The target is a putative N-acetyltransferase from Aeromonas diversa, possibly a single domain of it.

Target sequence: MTLTLRYEPLQSHHLKALAEVLMSPAVYQHIGGEVPPLHQFTLGLERAIAGPPAHCQDQRWLNYLVRSESGAILGRLEATIHHQIAEVAFLLSPDYWGRGIGTRALTWLHDEIYRVSGVREYWATTVHDNLRCQHLLTRCGYQGCAVPTHPLLSYDEGDLVFRYIMAV

Starting nanobody, numbered sequentially along the chain: EVQLVESGGGLVQPGGSLRLSCAASGFTFSSNDMSWVRQAPGKGLEWVSYISSGGDTINYADSVKGRFTISRDNSKNTLYLQMNSLRAEDTASYYCARDTALAIYYDVWGQGTLVTVSS

Structure prediction before any mutation:
Amino acid sequence: MTLTLRYEPLQSHHLKALAEVLMSPAVYQHIGGEVPPLHQFTLGLERAIAGPPAHCQDQRWLNYLVRSESGAILGRLEATIHHQIAEVAFLLSPDYWGRGIGTRALTWLHDEIYRVSGVREYWATTVHDNLRCQHLLTRCGYQGCAVPTHPLLSYDEGDLVFRYIMAV
Amino acid sequence: EVQLVESGGGLVQPGGSLRLSCAASGFTFSSNDMSWVRQAPGKGLEWVSYISSGGDTINYADSVKGRFTISRDNSKNTLYLQMNSLRAEDTASYYCARDTALAIYYDVWGQGTLVTVSS
Repeated sequence: MTLTLRYEPLQSHHLKALAEVLMSPAVYQHIGGEVPPLHQFTLGLERAIAGPPAHCQDQRWLNYLVRSESGAILGRLEATIHHQIAEVAFLLSPDYWGRGIGTRALTWLHDEIYRVSGVREYWATTVHDNLRCQHLLTRCGYQGCAVPTHPLLSYDEGDLVFRYIMAV
Repeated sequence: EVQLVESGGGLVQPGGSLRLSCAASGFTFSSNDMSWVRQAPGKGLEWVSYISSGGDTINYADSVKGRFTISRDNSKNTLYLQMNSLRAEDTASYYCARDTALAIYYDVWGQGTLVTVSS
């Protein structure tokens, strides 16, 4: 039986429960390497919830919680829309890896980005050692490519870059 | 690994000044826009100031404009916040961060530095 997923805008009252499912060494292995203290985990999420500051007026920030029908929190989705592209990011609880949930969540995110903005060109970055993320992106139709000439906000030197143009 | 270490906080009287520093490592500092944010006791997070990677674009929250000055030294991988004419409402923990739109990349924060403005 397929687990039913729900998606909702990220809000401050979600933060404690998200910390309980995402603050693990496995989640952070490829995004900084260390699990942050709870206070610092929540600072990052509070900034995301607050939305783009005045100097980012050319950007739209989308942040969602992924939840099962039963109410279990599974992870979060993030997109930043700028220059007619969207950069995406996602974290899932390790308890839900290997079940196709990441593919379904990212597919939903693409549809939602398109619905709210008309943008259908999606980009992601990840490190060479994050094979789970690379396989997930490939399953969703992304292809590895060169760093683009336009700004790519999530890119650090040495990252792999993936691009997907969704057919509509 | 990305590290940001804030320093320079302390107790200061109203009208006083402090200079905060943020030492960066584990990423190419000169290629990244940077921000200061703060959190007052019992309050939510408030963005304070932004500086572009080259230092040519700078923004402030209205609450600090004219009193605070952000700067950076890319040769030392260091971000600064000069705080003048301090008020009781500036009391907060101050954090520096890479200014990226993807909050997942903000999950690596320093410990912050406490500024207390009190008589």

All structures and outcomes here were predicted computationally, and none was tested by experiment.

## Candidate 1: S35A

Changing the nanobody's CDR1 with S35A lowered predicted affinity. Ser35 had only grazed the target's His55, and the alanine variant could not be placed reliably on the target. So marginal a contact hardly explains the loss; the hydroxyl may have mattered within the nanobody itself.

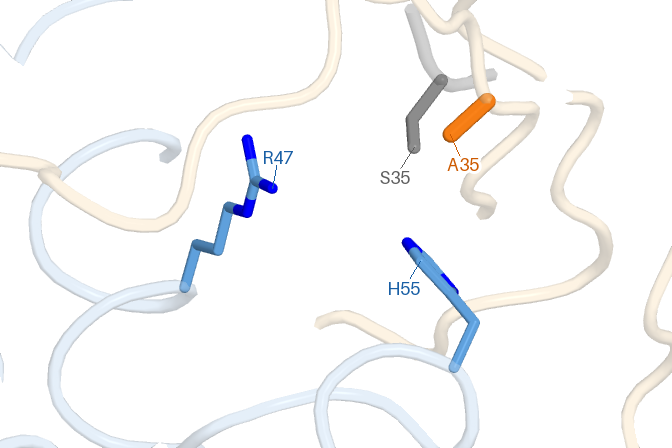
S35A near Arg47 and His55, with the old side chain in gray, the new one in orange and the target's residues in blue. In every panel, a dashed line is a polar contact in that particular model; a bond that most other predictions lack is treated as absent in the text.

## Candidate 2: L102F

With L102F, in CDR3, predicted affinity was about the same. Leu102 lay against the target's Glu78, Glu87 and Ser154, and the phenyl ring extended this to Thr80, Val88 and Ala89. However, the neighboring Ala101 lost its backbone hydrogen bond to the target's Thr80, which may have offset the broader packing. Leucine was kept.

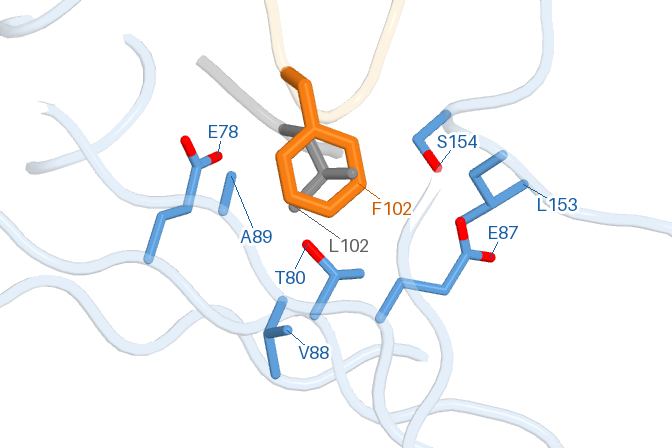
L102F among the target's Glu78, Thr80, Glu87, Val88, Ala89 and Ser154.

## Candidate 3: A101Y and I104K

Together, the CDR3 changes A101Y and I104K gave lower predicted affinity. Ala101 had nestled against the target's Trp61 and Thr80, while Ile104 packed against its Arg76, Ala89, Phe90 and Leu91. The variant's position on the target was uncertain. Tyrosine may have been too bulky, or lysine's charge unwelcome on a largely nonpolar patch beside an arginine, but the effects could not be separated.

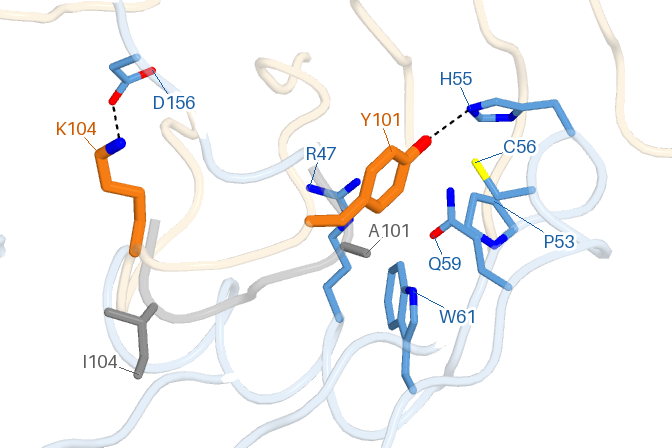
A101Y and I104K, with the target's Arg47, His55, Gln59, Trp61 and Asp156.

## Candidate 4: A103S

Predicted affinity was higher with A103S in CDR3. Ala103 had held the target's Glu78 through a backbone hydrogen bond. Serine kept that bond and added side-chain hydrogen bonds to the target's Arg76 and Glu78. A hydroxyl can both accept from arginine and donate to glutamate while adding little bulk, which probably explains the gain. This became the working design.

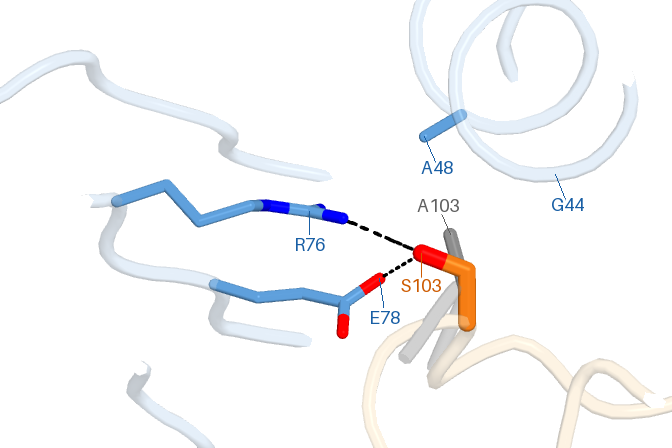
A103S beside the target's Arg76 and Glu78.

## Candidate 5: A101P

A101P left predicted affinity essentially unchanged. Proline preserved alanine's packing against the target's Trp61 and Thr80 and also reached Leu153, but the backbone hydrogen bond to Thr80 disappeared, consistent with proline having no amide hydrogen. The trade seemed even, and the working design kept alanine.

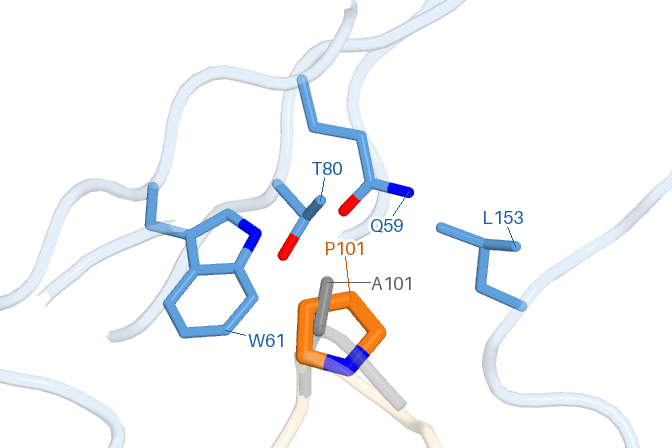
A101P with the target's Gln59, Trp61, Thr80 and Leu153.

## Candidate 6: A101L

At the same position, A101L made predicted affinity much lower. Where alanine had fitted against the target's Trp61 and Thr80, leucine yielded no dependable binding mode. Since compact proline was tolerated and the tyrosine-containing variant also fared poorly, the space here probably cannot take a longer side chain.

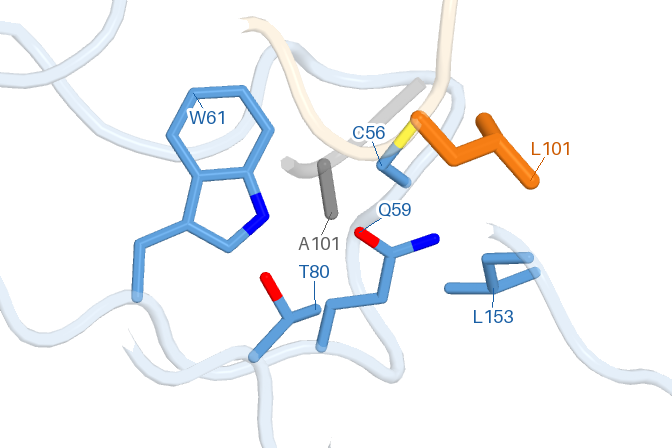
A101L with the target's Gln59, Trp61, Thr80 and Leu153.

## Candidate 7: D99K

Reversing a CDR3 charge with D99K gave far lower predicted affinity. Asp99 had formed a salt bridge with the target's Arg47, and both hydrogen-bonded to and rested against its His55. No reliable complex emerged with lysine, which would plausibly replace the attraction to Arg47 with repulsion.

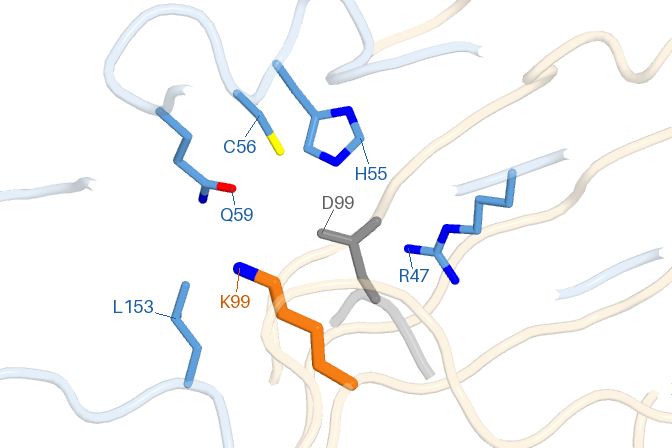
D99K laid onto the earlier design's pose, near the target's Arg47 and His55.

## Candidate 8: T28S and Y105E

Predicted affinity fell sharply when T28S in CDR1 was combined with Y105E in CDR3. Thr28 had merely brushed the target's Glu157, whereas Tyr105 in the working design packed against the target's Ile31 and Ala89 and hydrogen-bonded to its Phe90 backbone. The variant's placement was unresolved. Putting a carboxylate on that nonpolar surface is the likelier cause, although neither change was tested alone.

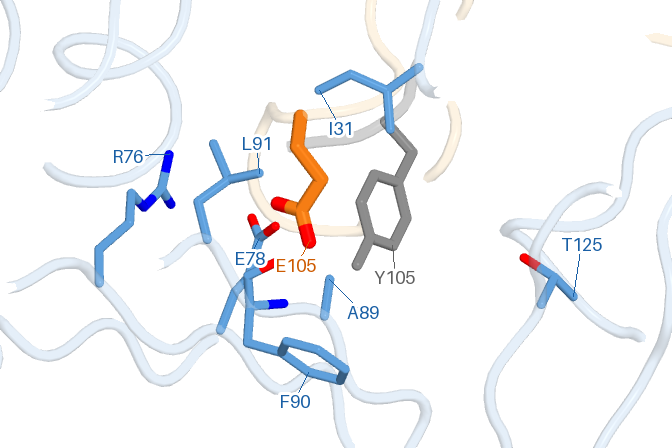
Y105E laid onto the earlier design's pose, near the target's Ile31, Ala89 and Phe90.

## Candidate 9: I104Y

I104Y produced much lower predicted affinity. Ile104 had been tucked among the target's Arg76, Glu78, Ala89, Phe90 and Leu91, its backbone hydrogen-bonded to Glu78. The tyrosine variant could not be docked with confidence. Lysine had also appeared in a weaker candidate, so this site may require isoleucine's particular size and branched, nonpolar shape.

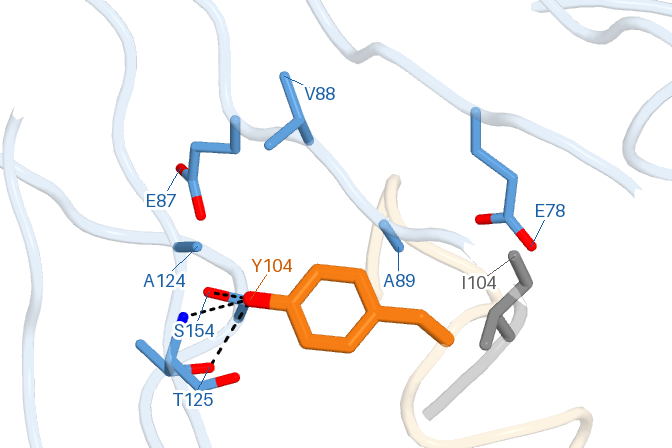
I104Y with the target's Glu78, Glu87, Val88, Ala89 and Thr125.

## Candidate 10: Y106M

Further along CDR3, Y106M brought a large drop in predicted affinity. Tyr106 had hydrogen-bonded to the target's Thr125, Asp159 and Ser154 backbone while lying against Ser154 and Asp156. Methionine offers neither a hydroxyl nor a flat ring, and losing those probably explains why the variant found no convincing position.

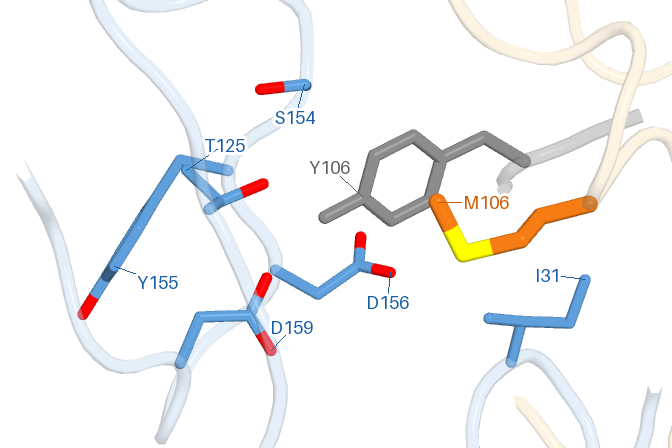
Y106M with the target's Thr125, Ser154, Asp156 and Asp159.

## Candidate 11: T100I and I104V

The CDR3 pair T100I and I104V left predicted affinity far lower. Thr100 had made a backbone hydrogen bond to the target's Arg47, and Ile104 had filled the site around the target's Ala89, Phe90 and Leu91. The new complex was too uncertain to interpret. Valine may have underfilled that site, or isoleucine at 100 may have disturbed the loop.

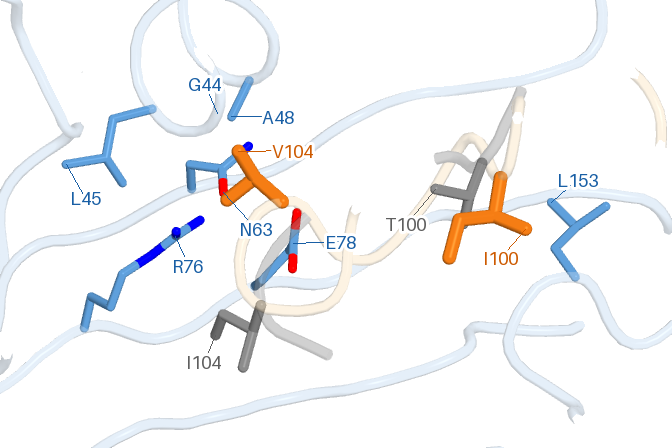
I104V and T100I laid onto the earlier design's pose, with the target's Ala48, Arg76, Glu78 and Leu153.

## Candidate 12: Y50P

In CDR2, Y50P raised predicted affinity. Tyrosine and proline both touched the target's His55, so the differences lay elsewhere. The nanobody's Trp47, Leu102 and Tyr106 gained packing against the target's Arg47, Ala79 and Tyr155, respectively. Meanwhile, its Asn59 and Asp99 stopped packing against His55, and Ala101 left Trp61. Removing the large ring may have let the nanobody settle differently, though these mixed shifts offer no clear explanation. Pro50 joined Ser103 in the working design.

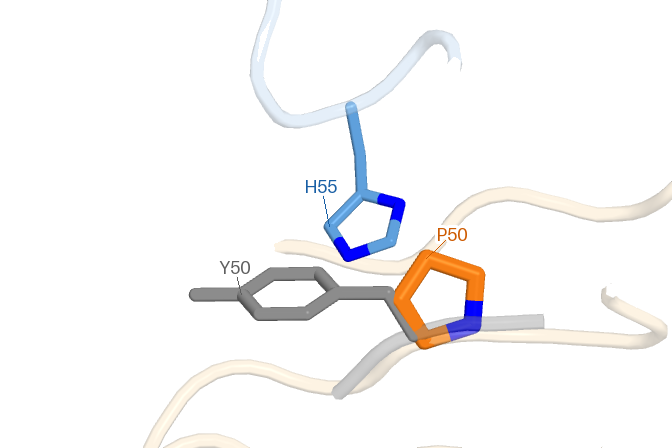
Y50P next to the target's His55.

## Candidate 13: R98H

Predicted affinity was lower after R98H, at the base of CDR3. Arg98's salt bridge with the target's Asp156 gave way to a backbone hydrogen bond between His98 and the target's Arg47. Packing shifted along the loop, and the nanobody's Tyr106 lost its hydrogen bond to the target's Thr125. Histidine, shorter and mostly neutral, was probably a poor partner for Asp156.

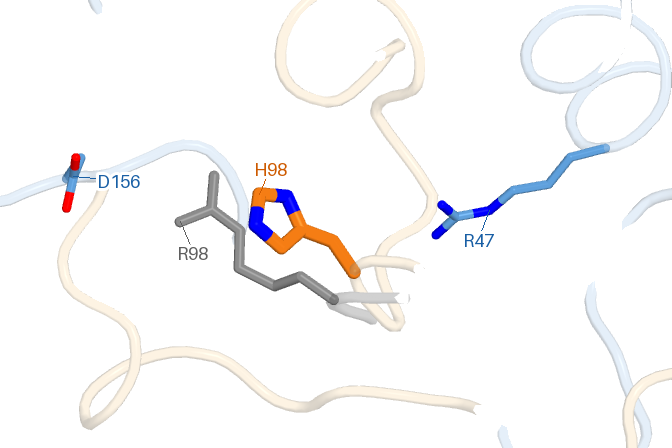
R98H with the target's Arg47 and Asp156.

## Candidate 14: A101P and L102M

Combining A101P with L102M gave higher predicted affinity. Pro101 gave up the backbone hydrogen bond to the target's Thr80, but still packed against Thr80 and Leu153 and recovered Trp61. Met102 exchanged the target's Ala79 for Val88 and lost the backbone hydrogen bond to Ser154, while staying against Glu78, Glu87, Ala89 and Ser154. The nanobody's Asp99 again packed against the target's His55.

A flexible methionine beside a rigid proline may have fitted this surface better. Proline alone had been neutral, but before Y50P, so the gain cannot be assigned to methionine. Both changes entered the working design.

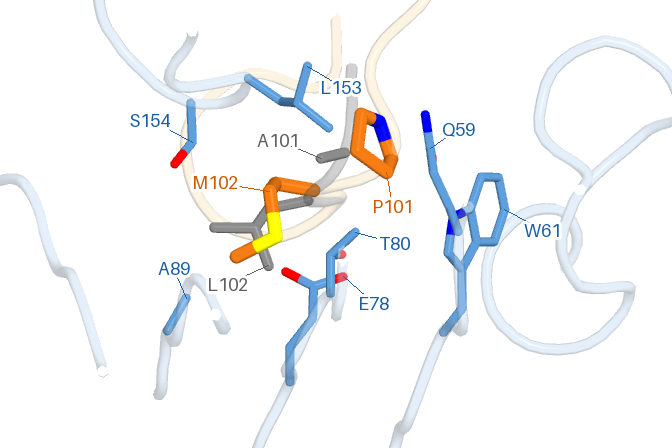
L102M and A101P with the target's Trp61, Glu78, Thr80, Ala89, Leu153 and Ser154.

## Candidate 15: T100D

With T100D, predicted affinity was much lower. Thr100 by now only skimmed the target's Arg47 and Leu153, and aspartate made a backbone hydrogen bond to Arg47 but no salt bridge. Elsewhere, the nanobody lost Arg98's salt bridge to Asp156, Asp99's packing against His55 and Tyr105's hydrogen bond to the Phe90 backbone. The added charge beside Asp99 may have unsettled the whole loop.

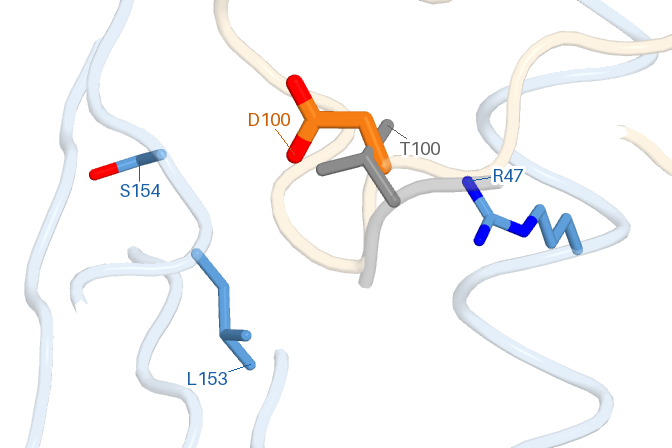
T100D near the target's Arg47, Leu153 and Ser154.

## What the predictions favor

The best design was candidate 14, carrying Y50P, A101P, L102M and A103S. Its predicted affinity was far higher than the starting nanobody's, and its interface was modelled with moderate confidence.

Final sequence: EVQLVESGGGLVQPGGSLRLSCAASGFTFSSNDMSWVRQAPGKGLEWVSPISSGGDTINYADSVKGRFTISRDNSKNTLYLQMNSLRAEDTASYYCARDTPMSIYYDVWGQGTLVTVSS

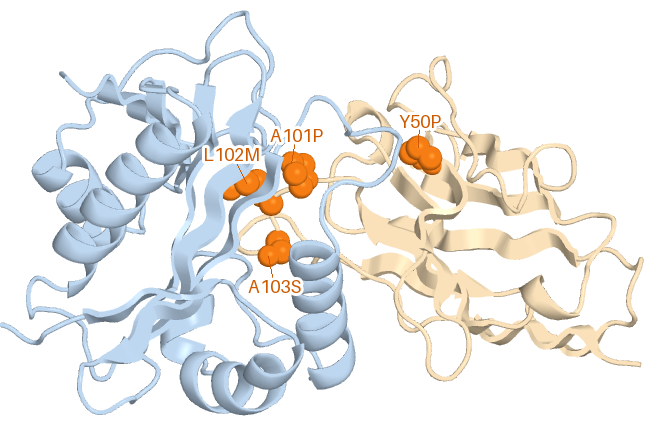
The final complex, with the target in pale blue, the nanobody in pale orange and the side chains that differ from the start as orange spheres.

CDR3 carried much of the modelled interface, supported by framework residues Leu45, Tyr95 and Trp109 against the target's helix around Leu43 and Arg47. At the loop's base, the predictions favored Arg98 facing the target's Asp156 and Asp99 beside its His55; in the final model, the nanobody's Asp107 supplied the salt bridge to Arg47.

Along the loop, they favored a compact residue at 101, a sizeable nonpolar one at 102 (best as Pro101 with Met102), and a small hydroxyl at 103 for the target's Arg76 and Glu78. Isoleucine at 104 and tyrosines at 105 and 106 were best retained, for nonpolar packing and, with the tyrosines, hydrogen bonding. Outside CDR3, serine was preferred to alanine at 35, and proline to tyrosine at 50.

The predictions argued against losing the positive charge at 98, reversing the charge at 99, adding an acid at 100, placing bulk at 101, or replacing the rings at 105 and 106 and the isoleucine at 104, though the evidence for 105 came only from a paired change.